The target was the bacterial probable chemoreceptor glutamine deamidase CheD.

Target sequence: MKKISVVHVGQGEFMTGEGEDLVLTTVLGSCVSVCLFDPERKVGGMNHFLVPESRSGSLRESRSGVHAMELLINAIMKAGARREHLCAKIFGGSRMIDGGTDIGAMNSRFALQFIKNEGIRCAGVDVGGTLGRKIRFWPGTGKAQRKFLEDFVSTEAALLRTRQTTARPFPEVEFF

Starting nanobody, numbered sequentially along its chain: EVQLVESGGGLVQAGGSLRLSCVASGITSKSPVLAWYRQPPGNERDWVATILEDLTFYADSVKGRFTVSRDNAKNTLYLQMNSLEPEDTATYYCWDQDNKIWGQGTLVTVSS

The two are predicted to dock like this:
């Protein structure tokens, strides 16, 4: 029987939980993860999604993003949270490709707008940039960690444009 | 190349107000994510506020007292601080999330 459980949340998935012995993890590029928690009831959850590009440019009308959020909220409330207690931390939304539509920004904007419109308290925001992210979230406490990831292709591109590079993982870890 | 320069810090009495400025140069993103952080003496940096276009978010400790805003024409991020308390004493930093660049900081001291 494990003392600490680590559960990965992939694209299109969500997971809820409680207790200090559960950690939810995900890896993000242009996708976003919304981590919701109820600090009074000590239960929370994490999703991982993207919104499809809209030809009208309206992210408010994204059914896939709304669906991802509704699934997470409903599951957390079924697990004992109260809606008026929910707090959110939002991660991801990196610009993975120069030029063209910034899918990461679209995903970030959707998630942030949703949280604002629903009146959910925001306890942390770490979106944008050009690096991938590994997120660890403790749904029982609301604690989150973000570590930036430097992919191999990006490192190779930097090497070709510079005379010197250091091959190492991104060292910065921030707590939210 | 992004550069951020904060200004507007100083000594103020409790209950007073102060407006911080962060002049940003070199930002090329259409929708940059910009933030204010603060570092109380002897402590870690704490998140204060974030702005993305018209969306603003605040730490609970400052909500209702602080307002973050941008003037795109001047490339300047502002933090209006009202009803200041001694606990707001800190060095305040401007943060560009996209480029992972900090400003140099501006000291705010709130006396009781």
């Amino acid at each position: 029987m494990k003392k600490i459980s680590v559960v990965h949340v992939g694209q299109g998935e969500f997971m809820t939980g409680e207790g200090e012995d559960l950690v939810l993890t995900t890896v993000l590029g242009s996708c976003v993860s919304v981590c919701l928690f109820d600090p009074e009831r000590k239960v929370g959850g994490m999703n991982h999604f993207l919104v499809p590009e809209s030809r009208s440019g309206s992210l408010r009308e994204s059914r896939s993003g709304v669906h991802a959020m509704e699934l997470l909220i409903n599951a957390i409330m079924k697990a004992g949270a109260r809606r008026e207690h929910l707090c959110a931390k939002i991660f991801g939304g990196s610009r993975m490709i120069d030029g063209g539509t910034d899918i990461g920004a679209m995903n970030s904007r959707f998630a942030l707008q949703f949280i604002k419109n629903e009146g959910i308290r925001c306890a942390g925001v770490d979106v944008g940039g050009t690096l991938g992210r590994k997120i660890r979230f403790w749904p029982g406490t609301g604690k989150a960690q973000r570590k930036f990831l430097e992919d191999f292709v990006s490192t190779e591109a930097a090497l070709l444009r510079t005379r010197q590079t250091t091959a190492r993982p991104f060292p910065e870890v921030e707590f939210f | 190349e992004v550069q951020l320069v904060e200004s507007g810090g100083g000594l103020v009495q409790a209950g007073g107000s102060l407006r911080l400025s962060c002049v940003a140069s070199g930002i090329t993103s259409k929708s940059p994510v910009l933030a204010w952080y603060r570092q109380p003496p002897g402590n870690e940096r704490d998140w204060v506020a974030t702005i993305l276009e018209d969306l603003t978010f605040y730490a609970d400790s400052v909500k209702g007292r602080f307002t973050v805003s941008r003037d795109n024409a001047k490339n300047t991020l502002y933090l209006q601080m009202n009803s200041l308390e001694p606990e707001d004493t800190a060095t305040y930093y401007c943060w560009d999330q996209d480029n992972k660049i900090w400003g140099q900081g501006t000291l705010v001291t709130v006396s009781s």

All structures and effects on binding described here were computed, and none was tested by experiment.

## Mutant 1: position 50

Judged against the starting parent, the mutant with T to V at position 50 had a predicted hold that was neither firmer nor looser. Both side chains lay against target V125, suggesting that this CDR2 contact did not need the threonine hydroxyl. The parent was kept.

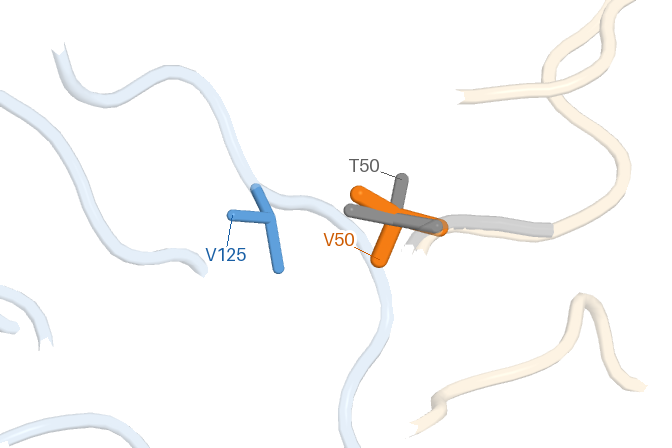
T to V at position 50 beside target V125, with the old side chain gray, the new one orange and the target blue. Throughout, dashed lines are the polar contacts of just the one model drawn; the description keeps to bonds found in a majority of the models.

## Mutant 2: position 55

Swapping L to T at position 55 was a predicted loss for binding. The CDR2 leucine had rested against target R109, L112 and Q113, and the shorter, more polar threonine may have covered that helix less well. The mutant could not be placed reliably on the target, and L55 stayed.

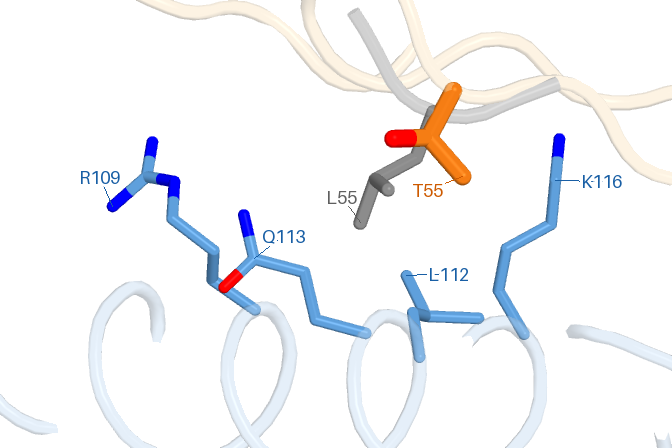
L to T at position 55, with target R109, L112, Q113 and K116.

## Mutant 3: positions 50 and 55

With T to V at position 50 and L to D at position 55, binding was expected to weaken. No dependable binding geometry emerged. Since the valine alone had been neutral, the likelier cause was a charged aspartate replacing leucine against the target helix. Neither swap was kept.

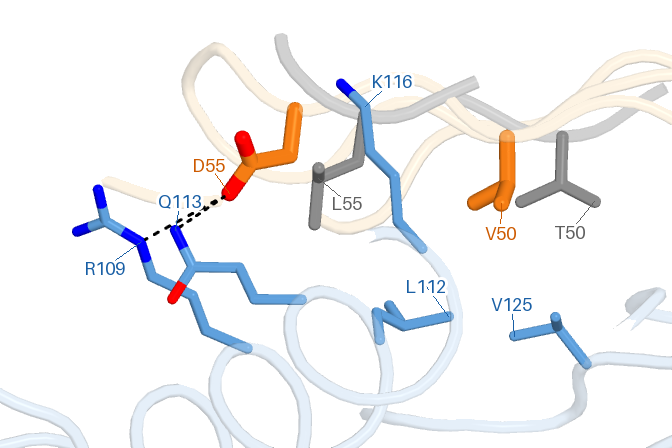
T to V at position 50 and L to D at position 55, with target R109, L112, Q113, K116 and V125.

## Mutant 4: position 34

Compared with the parent, L to M at position 34 gave a far firmer predicted hold. Neither side chain at this CDR1 position touched the target consistently, so the effect was presumably indirect. Binder D98 gained a salt bridge to target R95, and binder D60 settled against target R121. Meanwhile, binder L55 lost its packing with target L112 and Q113, as did binder Q97 with target D126. This mutant became the parent.

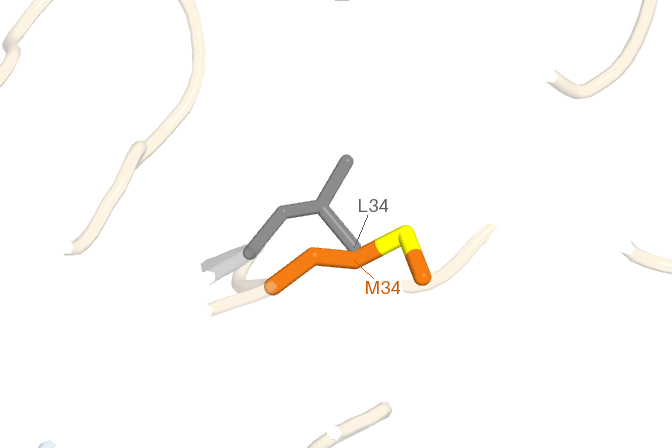
L to M at position 34, with no target residue near enough to be drawn.

## Mutant 5: position 100

In the models, K to R at position 100 was a large gain for binding. The parent's CDR3 lysine had touched target L131, whereas arginine reached both L131 and F148. Its flat guanidinium group probably offered a broader packing surface while preserving length and positive charge. The swap was carried forward.

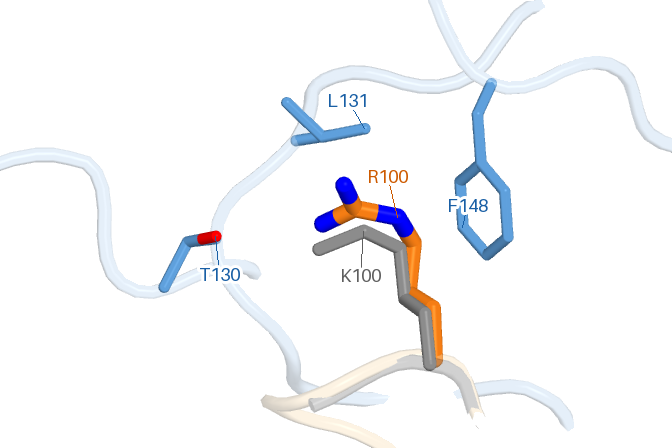
K to R at position 100, with target T130, L131 and F148.

## Mutant 6: position 100

When R to H at position 100 was introduced, predicted binding weakened sharply. Histidine still met target L131 and F148, so those contacts alone did not explain arginine's advantage. The bridge from binder D98 to target R95 disappeared, perhaps because the shorter, mostly neutral histidine shifted the loop. R100 stayed.

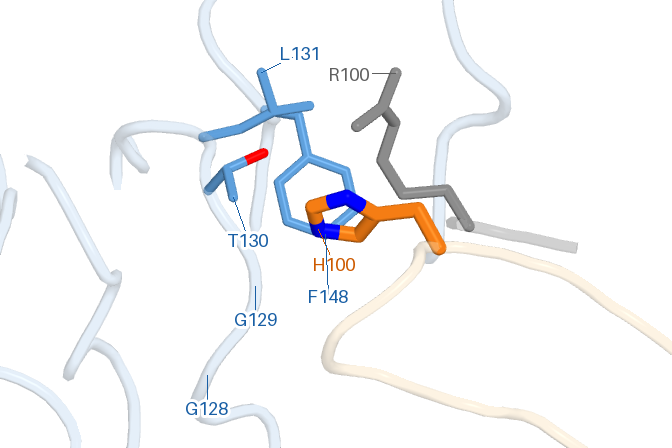
R to H at position 100, with target G128, G129, T130, L131 and F148.

## Mutant 7: position 53

The swap of E to D at position 53 left the computed hold about level with the parent's. Both acids formed a salt bridge with target R109, whose flexible side chain could apparently accommodate a partner one methylene shorter. The parent was retained.

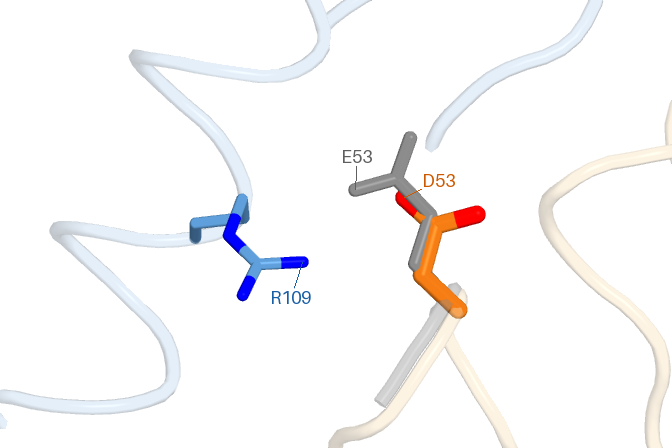
E to D at position 53, with target R109.

## Mutant 8: position 50

By prediction, T to D at position 50 was a heavy loss for binding, and the mutant's placement on the target was uncertain. Threonine and valine had both fitted against target V125, whereas a carboxylate would probably be costly to strip of water beside that nonpolar residue. T50 remained.

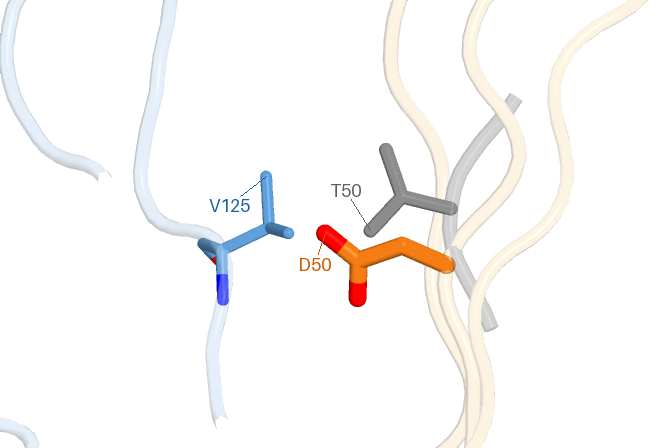
T to D at position 50, with target V125.

## Mutant 9: position 98

With D to R at position 98, binding was expected to weaken greatly. Aspartate had paired with target R95, but arginine only grazed target G129 and T130. Reversing the charge removed the salt bridge and may have added repulsion. The swap was dropped.

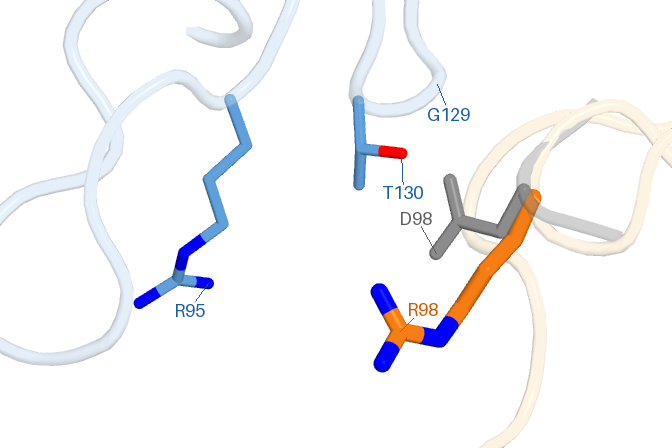
D to R at position 98, with target R95, G129 and T130.

## Mutant 10: position 98

Judged against the parent, D to L at position 98 gave a looser modeled hold. Leucine merely brushed target T130 and could not pair with target R95. That a neutral replacement also fell short suggested that the negative charge itself was useful. D98 was kept.

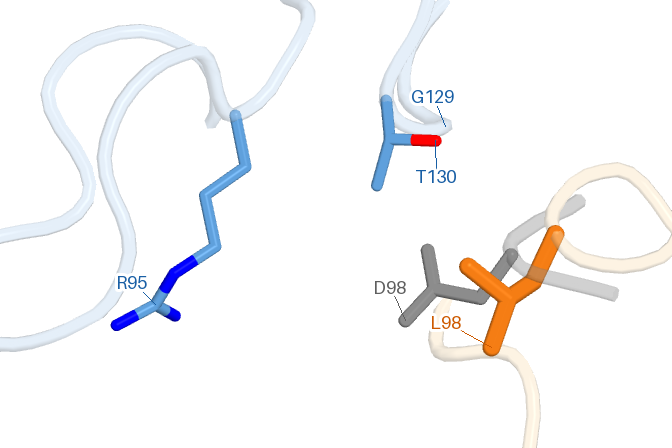
D to L at position 98, with target R95, G129 and T130.

## Mutant 11: position 55

Swapping L to F at position 55 amounted to a large predicted loss. Phenylalanine, like leucine, leaned on target R109, but binder D54 lost its salt bridge to that residue. Binder T50 and F57 also parted from target V125 and K116, respectively. The bulky ring seemed to unseat its neighbors, and the parent stood.

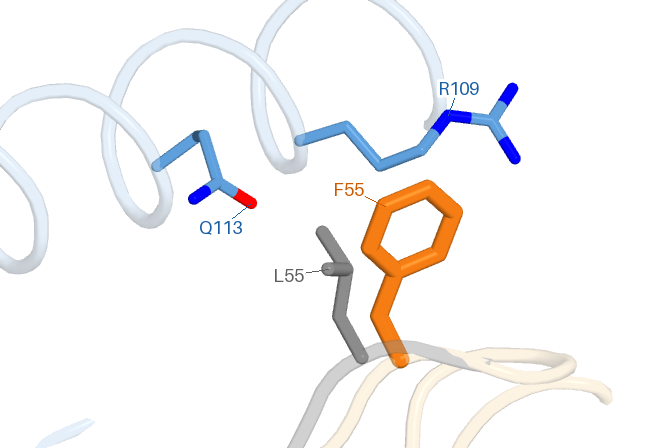
L to F at position 55, with target R109 and Q113.

## Mutant 12: positions 52 and 54

When L to W at position 52 and D to W at position 54 were introduced, computed binding fell steeply. Binder W52 added target A105 and L112 to leucine's contacts with S108 and R109, while binder W54 traded the R109 salt bridge for packing. Binder L55 left target R109, and binder D98 lost target R95. Extra packing apparently did not repay the lost charge pairs, though neither swap was tested alone. Both were discarded.

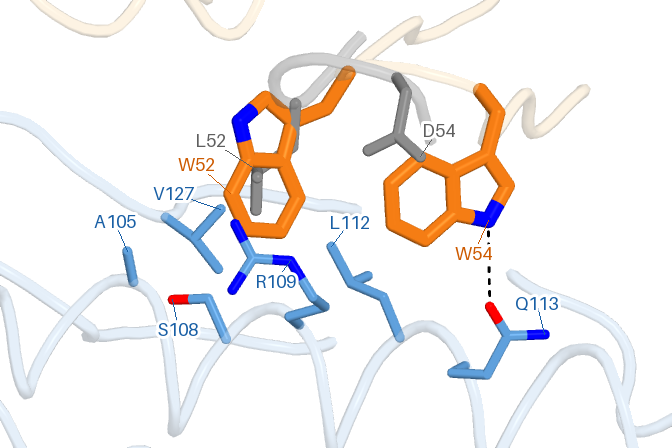
L to W at position 52 and D to W at position 54, with target A105, S108, R109 and L112.

## Mutant 13: positions 33 and 53

Relative to the parent, V to F at position 33 with E to P at position 53 loosened the predicted hold. Phenylalanine kept valine's contact with target V127 and added V125, but proline gave up the salt bridge to target R109. Binder L52 gained target L112, binder L55 lost target R109, and binder Q97 exchanged packing at target G128 for a hydrogen bond to the V127 backbone. Either swap could have been responsible, and neither was kept.

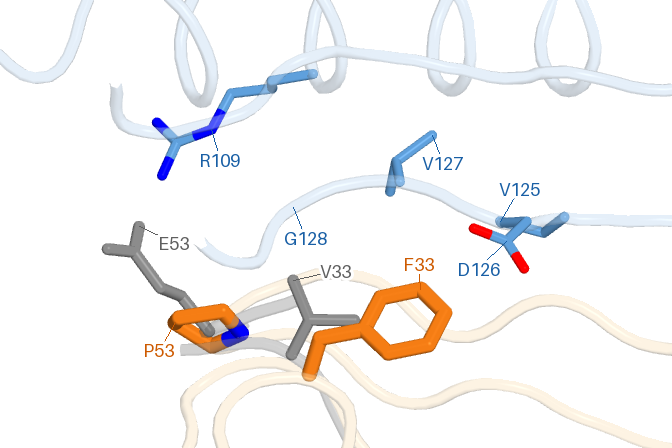
V to F at position 33 and E to P at position 53, with target R109, V125 and V127.

## Mutant 14: positions 33 and 57

Together, V to T at position 33 and F to A at position 57 were a predicted gain for binding. Threonine preserved valine's contact with target V127. Phenylalanine had lain against target L112 and K116, whereas alanine only skimmed L112 and V125. Binder L55 regained target L112, and framework Y37 reached target F176. Removing the ring may have let the surfaces settle differently, but the credit could not be divided between the swaps. This mutant became the parent.

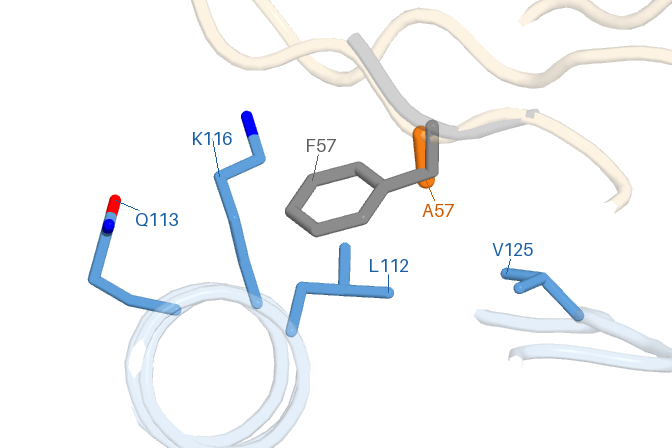
F to A at position 57, with target L112, Q113, K116 and V125.

## Mutant 15: positions 54 and 55

With D to Y at position 54 and L to Q at position 55, binding was expected to be far weaker. Glutamine retained leucine's contacts with target R109 and L112, but tyrosine forfeited the R109 salt bridge and found no lasting partner. Binder T33 lost target V127, and binder L52 lost target S108 and R109. The missing charge may have contributed, although the swaps were not separated. The parent was kept.

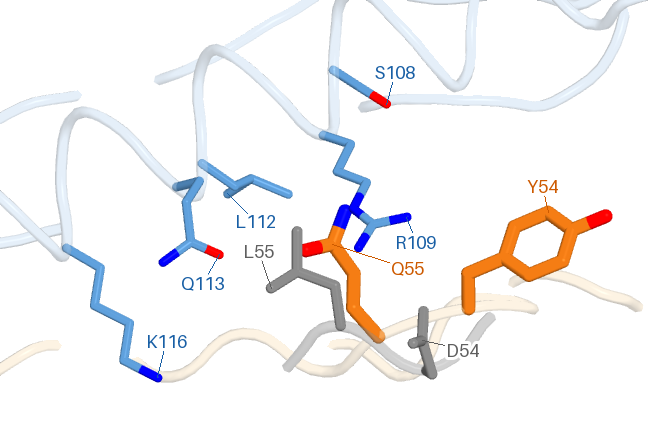
D to Y at position 54 and L to Q at position 55, with target S108, R109, L112, Q113 and K116.

## The resulting design

The best design was mutant 14, carrying V to T at position 33, L to M at position 34, F to A at position 57 and K to R at position 100. Its interface was modeled with confidence, and its predicted binding was far better than that of the starting nanobody.

Final sequence: EVQLVESGGGLVQAGGSLRLSCVASGITSKSPTMAWYRQPPGNERDWVATILEDLTAYADSVKGRFTVSRDNAKNTLYLQMNSLEPEDTATYYCWDQDNRIWGQGTLVTVSS

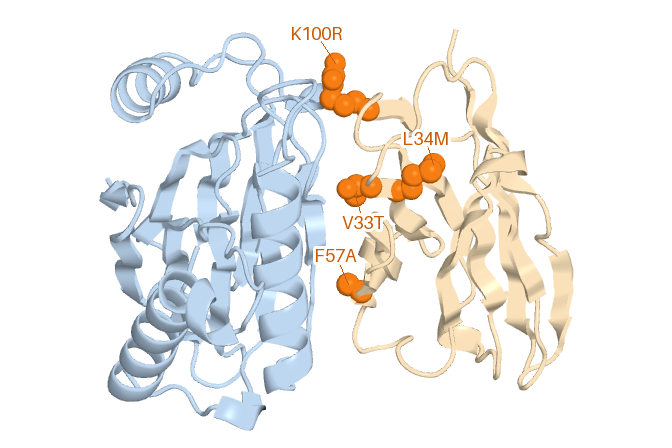
The final complex, with the target pale blue, the binder pale orange and the side chains that differ from the start as orange spheres.

## What the predictions favored

The predictions favored acidic side chains facing the target's arginines: binder positions 53 and 54 at R109, with either E or D serving at 53, and binder D98 at R95. Arginine was preferred to lysine or histidine at position 100, against target L131 and F148. Methionine was preferred at position 34 despite making no steady contact.

Packing was best served by side chains of moderate size. Binder L52 and L55 lay along the target helix around R109, T or V at position 50 met target V125, and T33, favored jointly with A57, met target V127. Binder Y37, W47, T56, D60, W95 and Q97 also made contacts but were never varied.

The models argued against aspartate at position 50, against giving up the acid at 98, and against polar or aromatic replacements for L55. Double swaps that added aromatic bulk while removing an acid at 53 or 54 were also disfavored, even when they created new contacts.